User: What is the target, and where does the binder sit on it?

Model: The target is ribonuclease VapC from Planctomycetota. The site is a mostly helical surface, with hydrophobic side chains bordered by charged ones. The structures and binding effects described here are computational predictions, with no experimental measurements behind them.

User: The binder is a 68-residue minibinder, and these are the starting sequences.

Target: MMYLLDTNVCIRFLQGRSVSLLRRLESVADSDKCLCSVVAAELLYGAAKSQRKKETLERLERLNQFIGCFRMFDFDIAAARHFGEIRAELHQRGLPIGPYDLQIAAIARANQLILVTNNTSEFSRVPHLTCEDWETP

Starting binder: DEEDEDEDSEEDKEKRIKELQEILRSLMKRMEKFMKKGGDDEETEKVYKFLKFMIPLIKELIEEALKQ

The predicted pose of the binder on its target:
Amino acid sequence: MMYLLDTNVCIRFLQGRSVSLLRRLESVADSDKCLCSVVAAELLYGAAKSQRKKETLERLERLNQFIGCFRMFDFDIAAARHFGEIRAELHQRGLPIGPYDLQIAAIARANQLILVTNNTSEFSRVPHLTCEDWETP
Amino acid sequence: DEEDEDEDSEEDKEKRIKELQEILRSLMKRMEKFMKKGGDDEETEKVYKFLKFMIPLIKELIEEALKQ
């Protein structure tokens, strides 16, 4: 089983506010954890937009080290096919999700990854996507 | 009551520090075992990168918690 971490989970891990998240990430085998390029992009934007320049450089360095720890999945043509299917179904059902979250879900589904997220209510709308919240019992 | 909040906050702080110390001890133990085995394949390098990232992060979180 391989776990894809969503953007908010990464942020919460790096802030260290949730010991349960820190403990779970430490305990899961390193080969079983991954990121995707969409998550990396959101994290890097968050750090780059900071108005405090010294903190921006330190955050970018830390983020690059963090990103380097993980296998990276890209939004490729296989993910794009899943994206189209998911978007069409959710629009037909009147249950749209944000475009970045949709891309993350598409990558996870295309690669048979378990999505780790705190927003299981939104991602549970996606057919055939397994989600876990590592901050709930 | 602010006194009740301060006591809960202090107890939460002590619990957080203890839990972070347990995580750090586990990470340090894993790093020690990793250094004894040695290896240069890609999986071994990922384990090293993760431990090298996590140990300073947890140390920093402990230091921050002690300042509060």
């Amino acid at each position: 089983m391989m776990y894809l971490l969503d953007t908010n989970v990464c942020i919460r891990f790096l802030q260290g506010r949730s010991v349960s998240l820190l403990r779970r990430l430490e305990s899961v085998a390193d080969s079983d954890k991954c990121l995707c390029s969409v998550v990396a992009a959101e994290l890097l934007y968050g750090a780059a937009k900071s108005q405090r320049k010294k903190e921006t450089l330190e955050r970018l360095e830390r983020l690059n080290q963090f990103i380097g720890c993980f296998r990276m999945f890209d939004f490729d043509i296989a993910a794009a096919r899943h994206f189209g299917e998911i978007r069409a179904e959710l629009h037909q059902r009147g249950l749209p999700i944000g475009p970045y979250d949709l891309q993350i879900a598409a990558i996870a589904r295309a690669n048979q990854l378990i999505l780790v997220t705190n927003n299981t209510s939104e991602f549970s709308r996606v057919p055939h996507l397994t989600c876990e919240d590592w901050e709930t019992p | 009551d602010e006194e009740d909040e301060d006591e809960d906050s202090e107890e939460d702080k002590e619990k957080r520090i203890k839990e972070l110390q347990e995580i750090l001890r586990s990470l340090m133990k894993r790093m020690e075992k990793f250094m004894k085995k040695g290896g240069d394949d890609e999986e071994t390098e990922k384990v090293y990168k993760f431990l090298k990232f996590m140990i300073p992060l947890i140390k920093e979180l402990i230091e921050e918690a002690l300042k509060q």

How do they meet?

Model: The binder's first helix runs past target Val19, Arg23 and Glu26. Its second helix covers target Phe13, Leu14, Phe66 and Cys69. Each variant is compared with the reference, the best design so far, which begins as the starting binder.

User: Suppose L20F+L61N were present. Would this become a poorer binder?

Model: Yes, it is predicted to be much poorer. On the first helix, Phe20 reaches target Val19 and Leu22, where leucine only grazed Leu22. On the second, Asn61 stays against target Gly16 and hydrogen-bonds to its backbone, while binder Arg16 loses its own bond there. The added contacts may not repay that loss.

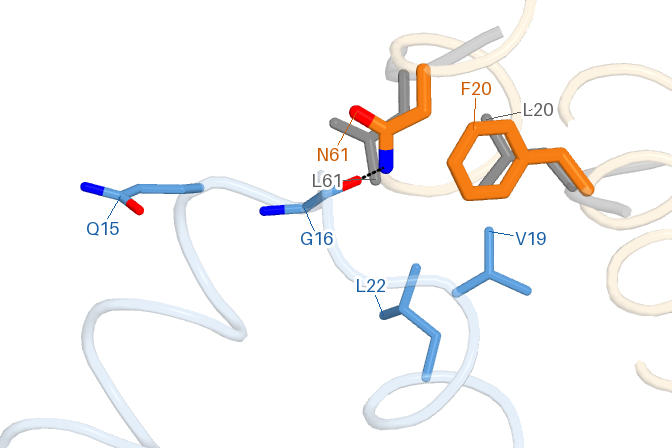
L20F+L61N near target Gly16, Val19 and Leu22, with old side chains gray, new ones orange and target residues blue. The close-ups each come from a single predicted structure, whose polar contacts are dashed; the discussion ignores those that don't recur across predictions.

User: Does the E22W+K49N+F50R variant outperform the reference?

Model: No, it is predicted to underperform badly, and no reliable binding arrangement emerges. In the reference, binder Glu22 pairs with target Arg23, Lys49 touches target Cys69, and Phe50 lies against target Glu26 and Asp30. Losing a salt bridge and an aromatic ring could both matter.

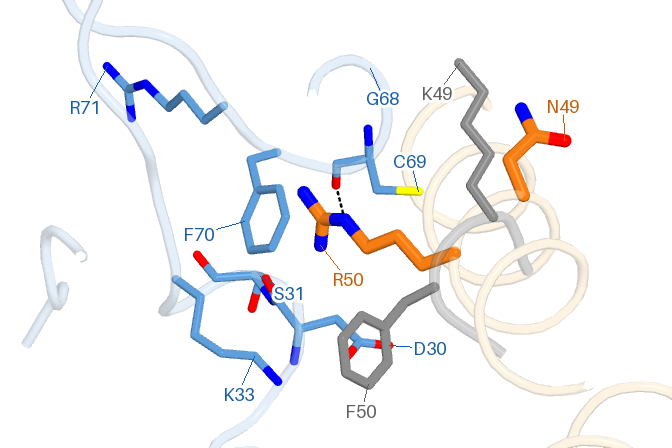
F50R and K49N beside target Asp30, Lys33, Cys69 and Phe70.

User: Determine whether binding rises after I23Y+L61I.

Model: No, predicted binding falls sharply, and the model cannot place the binder with certainty. Binder Ile23 originally rests on target Arg23, and Leu61 on target Gly16. The bulkier tyrosine or the differently branched isoleucine may fit poorly.

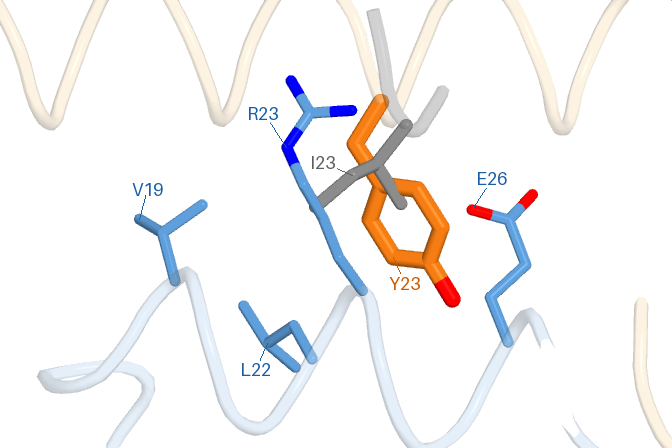
I23Y with target Val19, Leu22, Arg23 and Glu26.

User: Is the L27Q+F53N variant a stronger or weaker binder than the reference?

Model: Much weaker, by prediction. Binder Phe53 nestles among target Phe13, Leu14, Arg62, Gln65, Phe66 and Cys69. Asn53 keeps only Gln65 and Cys69 of these and bonds to the target's Gly68 backbone. Gln27 hydrogen-bonds to target Glu26, where leucine simply rested, while binder Arg30 loses its hold on that glutamate. Polar bonds seem a poor exchange for hydrophobic burial.

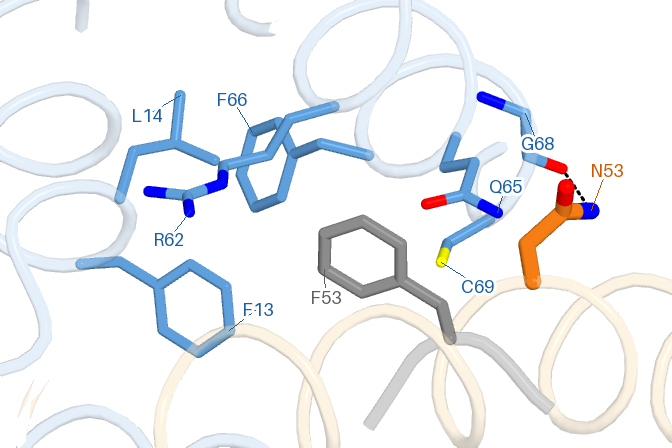
F53N amid target Phe13, Leu14, Phe66, Gly68 and Cys69.

User: Suppose the binder carried F53I+M54K+L61W. Would it bind more poorly?

Model: Yes, far more poorly in the predictions. Ile53 reaches only target Gln65 and Cys69. Position 54 trades methionine's contact with target Phe13 for salt bridges to Glu26 and Asp30, placing its charge near target Lys33. Trp61 spreads from target Gly16 onto Phe13 and its neighbors, but apparently cannot compensate. Binder Ile23, Ser26 and Leu27 also lose contacts.

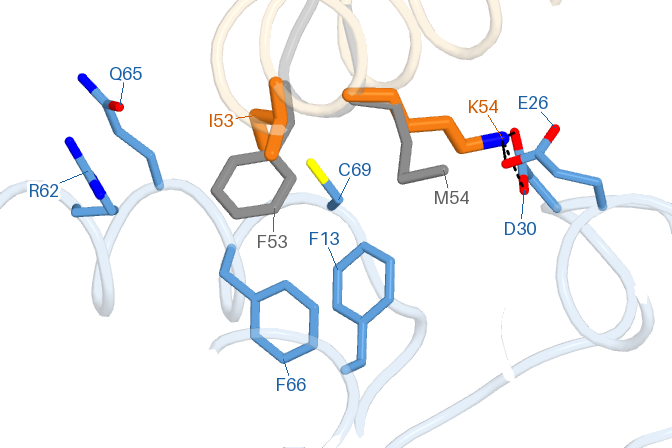
F53I and M54K with target Phe13, Glu26, Asp30, Gln65 and Cys69.

User: Does R16S+E19M+F53L outperform the reference?

Model: No, it is expected to do far worse, with no dependable model of the complex. It replaces binder Arg16, which bonds to target Gly16, Glu19, which pairs with target Arg23, and the Phe53 ring. Leucine is hydrophobic but may be too small to stand in for that ring.

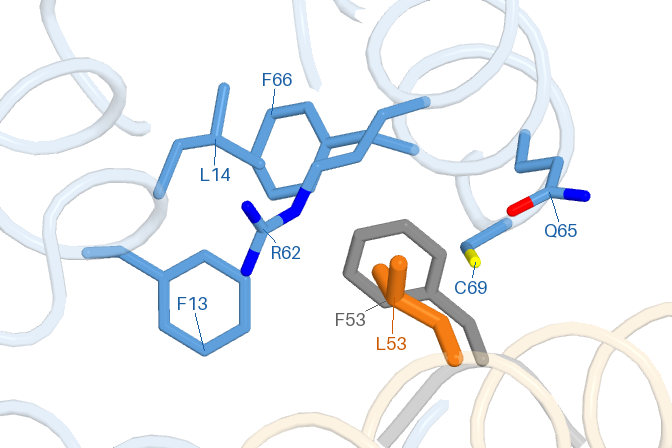
F53L facing target Phe13, Leu14, Arg62 and Phe66.

User: Does binding rise after E19I+E22L?

Model: No, it is predicted to fall. Both first-helix glutamates form salt bridges with target Arg23 in the reference. Ile19 still touches target Val19 and lies against Arg23, while Leu22 makes no lasting contact. Leaving that arginine without an acidic partner is a plausible cost.

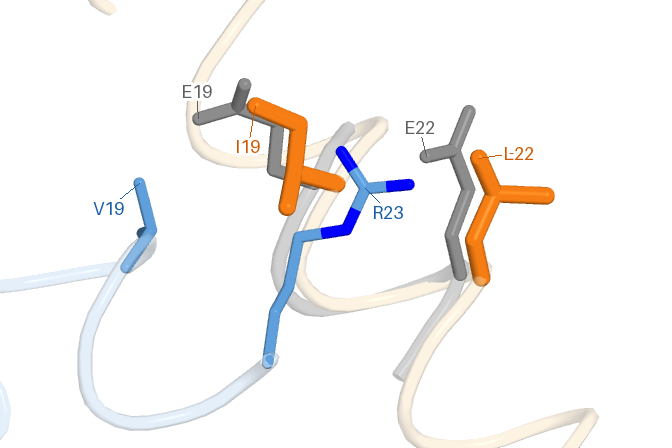
E19I+E22L beside target Val19 and Arg23.

User: Is M54L+E60D stronger or weaker than the reference?

Model: Considerably weaker, according to the predictions. Leu54 touches target Phe13 as methionine did, but binder Phe53 loses its contact with that ring. Asp60 keeps the charge of glutamate yet no longer pairs with target Arg62, probably because it is shorter. Even conservative substitutions can disturb reach and fit.

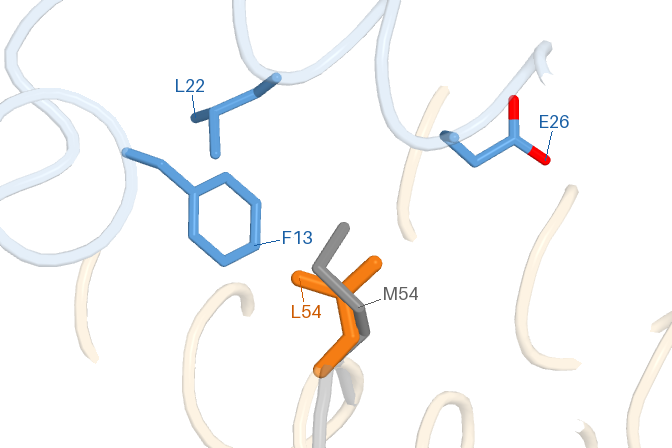
M54L near target Phe13, Leu22 and Glu26.

User: Suppose E19Q+F53H were present. Would the binder be poorer?

Model: Yes, much poorer in the model, with its placement left uncertain. Gln19 lacks the charge that paired with target Arg23. His53 is aromatic, but smaller and more polar than phenylalanine, so it likely suits the patch around target Phe13 and Phe66 less well.

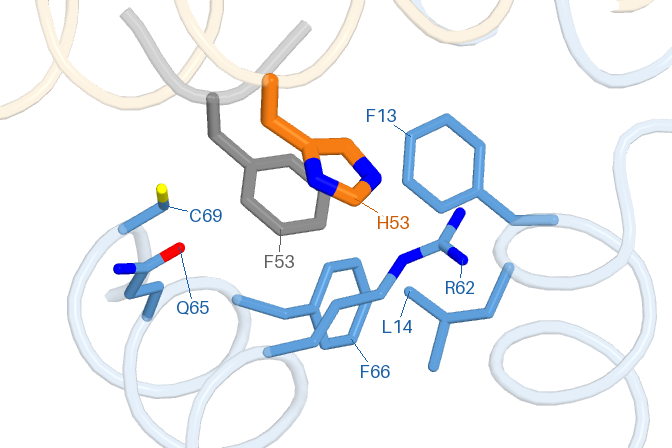
F53H among target Phe13, Leu14, Phe66 and Cys69.

User: Does the L20D+L57I variant outperform the reference?

Model: No, it is predicted to trail far behind, and no trustworthy complex forms. Binder Leu20 originally brushes target Leu22, and Leu57 sits against target Phe13. Aspartate would bring charge into hydrophobic surroundings, while isoleucine changes the shape offered to Phe13. Either could be responsible.

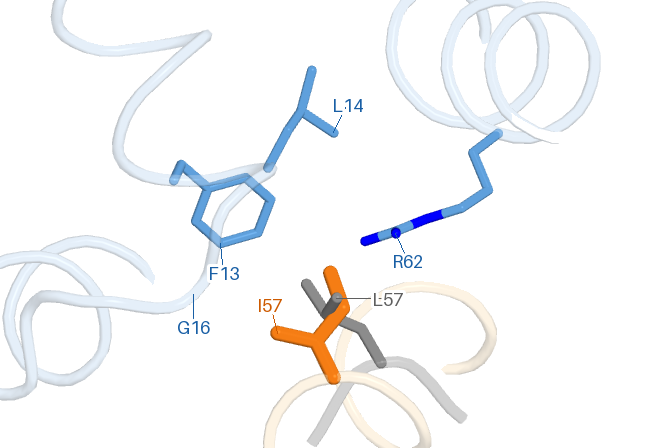
L57I with target Phe13, Leu14, Gly16 and Arg62.

User: Determine whether binding rises with R30N+F50W+E60Q.

Model: No, computed binding falls. Trp50 reaches further than phenylalanine, adding target Phe13, Leu25, Lys33, Cys69 and Phe70. However, Asn30 gives up arginine's salt bridges to target Glu26 and Asp30, and Gln60 keeps only a hydrogen bond to target Arg62. The lost charge pairs may outweigh the extra coverage.

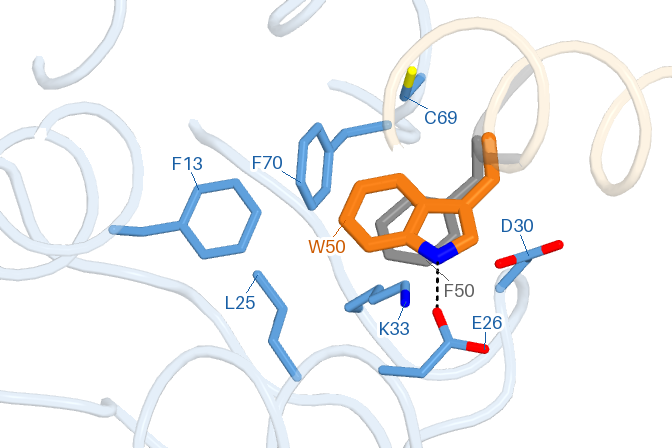
F50W with target Phe13, Leu25, Glu26, Lys33 and Phe70.

User: Is the L27E+K46F variant stronger or weaker?

Model: It is predicted to be far weaker. Phe46, on the second helix, settles against target Cys69, Phe70 and Arg71, which lysine only skimmed. But Glu27 replaces leucine with a negative charge beside target Glu26, and binder Arg30 loses its bonds to that residue. Repulsion is a likely contributor.

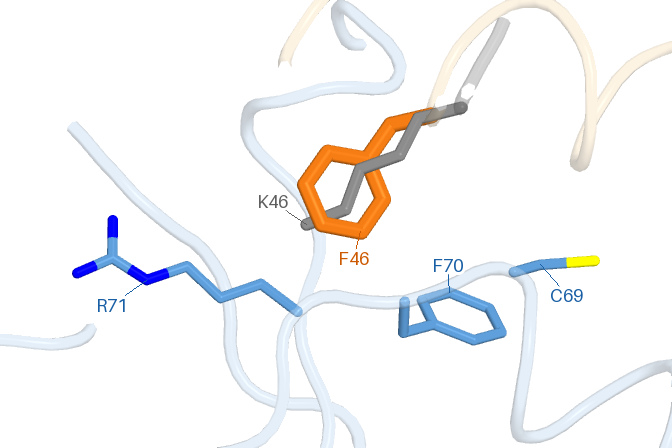
K46F against target Cys69, Phe70 and Arg71.

User: Suppose E19A+R30K were introduced. Would this become a poorer binder?

Model: No, a better one by prediction, so it becomes the reference. Ala19 still touches target Val19, and although its salt bridge is gone, binder Glu22 remains available to target Arg23. Lys30 keeps arginine's bonds to target Glu26 but not Asp30. Binder Phe50 shifts onto target Phe13, Leu25 and Cys69. That hydrophobic seating may explain the gain, though neither substitution can be credited alone.

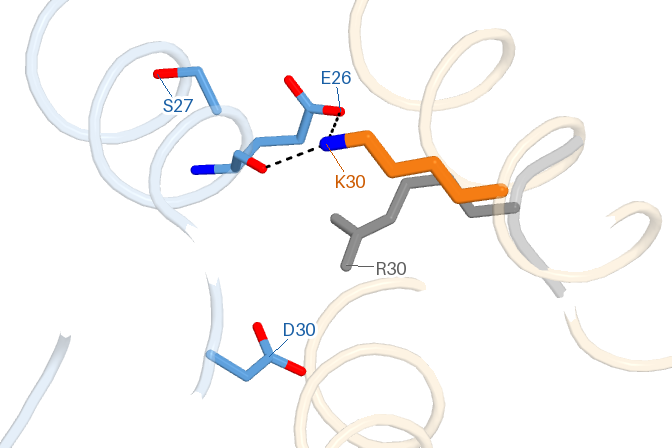
R30K beside target Glu26, Ser27 and Asp30.

User: Does K46R+K49A+M54F outperform this reference?

Model: Yes, it is predicted to outperform it, and all three substitutions carry forward. Arg46 lies along target Cys69, Phe70 and Arg71, where lysine only grazed Asp30. Ala49 retains lysine's contact with target Cys69. Phe54 keeps methionine's contacts, by now target Phe13, Leu22 and Glu26, and takes over Leu25 from binder Phe50. The ring plausibly fills this hydrophobic hollow better, although its contribution is not isolated.

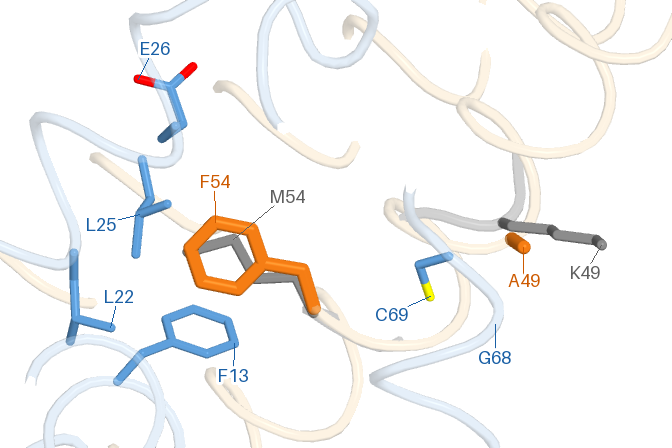
M54F and K49A with target Phe13, Leu22, Leu25 and Cys69.

User: Does binding rise after F50Y+F54W+L61M?

Model: No, modelled binding drops steeply. Tyr50 loses target Phe13, while Trp54 and binder Ile58 both lose target Leu22. Met61 touches target Gly16 just as leucine did. The added hydroxyl and larger ring may disrupt an already close fit.

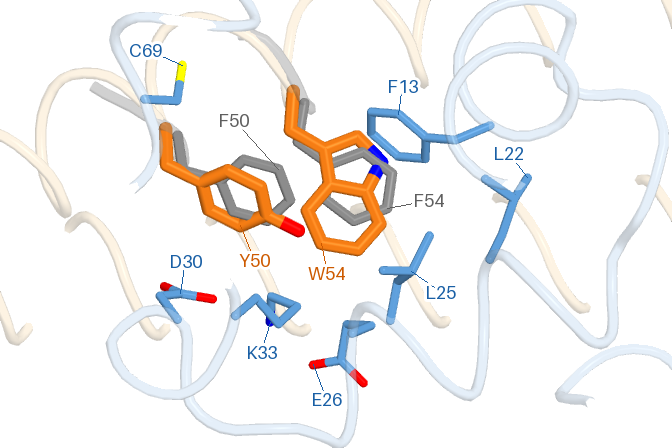
F50Y and F54W near target Phe13, Leu22, Leu25 and Lys33.

User: Is E3N+E5A+K59R stronger or weaker than the reference?

Model: Neither, it is predicted to be about on par, and the reference stays. Binder positions 3 and 5 lie near the N-terminus and 59 on the second helix. None contacts the target consistently, before or after, which fits the lack of effect.

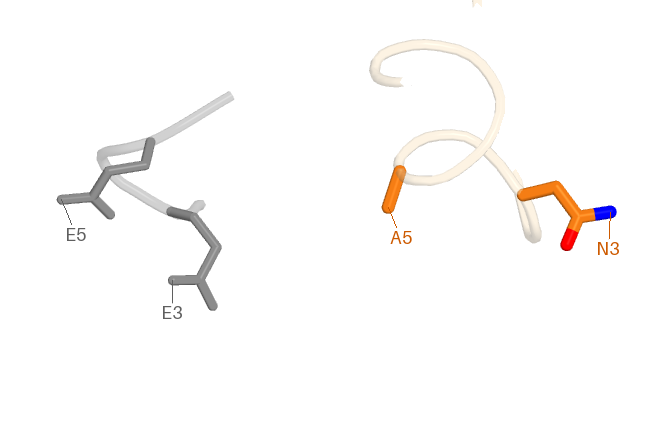
E3N and E5A, with the old binder overlaid on the new pose and no target residue close enough to draw.

User: Suppose R16Y+S26K were present. Would binding be poorer?

Model: No, it is expected to be about as good, so the reference stands. Tyr16 preserves arginine's bond to the target's Gly16 backbone, drops the one to Arg17 and adds contact with Val19. Lys26 touches target Glu26 without serine's hydrogen bond, and binder Lys30 pairs with target Asp30. Gains and losses appear to cancel.

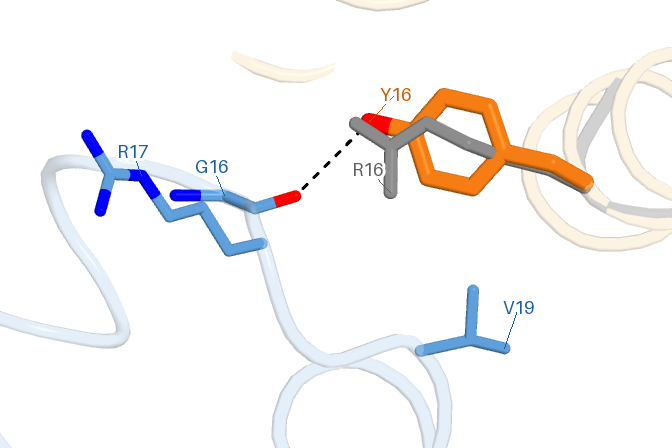
R16Y near target Gly16, Arg17 and Val19.

User: Does the E3N+P56K variant outperform the reference?

Model: Yes, it does in the predictions, and it becomes the reference. Neither position touches the target steadily, before or after, so direct contacts do not explain the gain. Proline disrupts helical hydrogen bonding, and replacing it may steady the second helix, though P56K is never tried alone. Elsewhere, binder Lys30 gains bonds to target Ser27 and Asp30, while contacts with target Arg17 and Ser31 are lost.

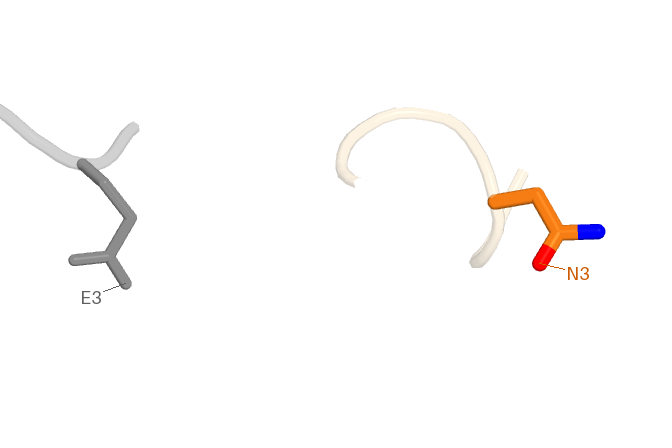
E3N, with the old binder superimposed on the new pose and no target residue near enough to show.

User: Determine whether binding rises when R16Y+S26K is added to this reference.

Model: No, predicted binding stays about flat, and the pair is not kept. Tyr16 again preserves the bond to target Gly16 and touches Val19, while Lys26 loses serine's hydrogen bond to target Glu26. The exchange seems even in both backgrounds.

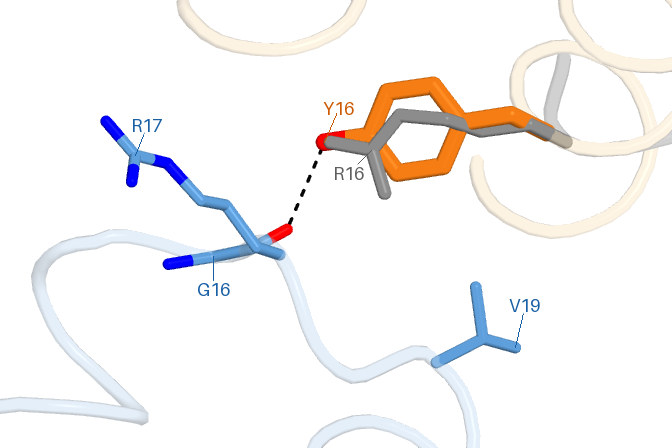
R16Y with target Gly16, Arg17 and Val19.

User: Which design comes out best overall?

Model: The one carrying E3N+E19A+R30K+K46R+K49A+M54F+P56K. It is predicted to bind far better than the starting binder, and its interface is modelled with confidence.

Final binder: DENDEDEDSEEDKEKRIKALQEILRSLMKKMEKFMKKGGDDEETERVYAFLKFFIKLIKELIEEALKQ

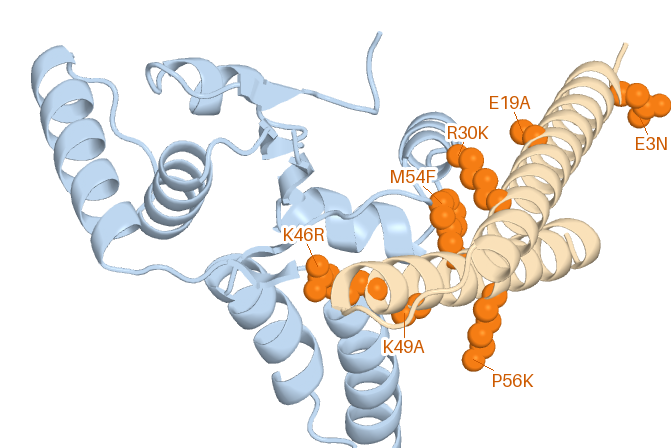
The whole final complex, with the target pale blue, the binder pale orange and side chains that differ from the start as orange spheres.

User: What does this target want from a binder?

Model: The predictions favor a hydrophobic core around target Phe13, supplied by binder Phe50, Phe53, Phe54 and Leu57, with Ile58 against target Leu22 and Leu61 against target Gly16. Every variant replacing Phe53 or Leu61 is predicted to bind far worse, although each also carries other substitutions.

Around that core, they favor a positive side chain at binder position 30 for target Glu26 and Asp30, and glutamates at 22 and 60 for target Arg23 and Arg62. Binder Arg46 lies along target Cys69 to Arg71 and pairs with Asp32 in the final model. Alanine serves at binder positions 19 and 49, arginine or tyrosine at 16, and lysine in place of proline at 56.

The predictions argue against smaller or polar residues at binder position 53, rings larger than phenylalanine at 50 and 54, acids at 20 and 27, and leaving target Arg23 unpaired. Added contacts alone do not ensure better predicted binding, especially when existing packing or charge pairs are lost.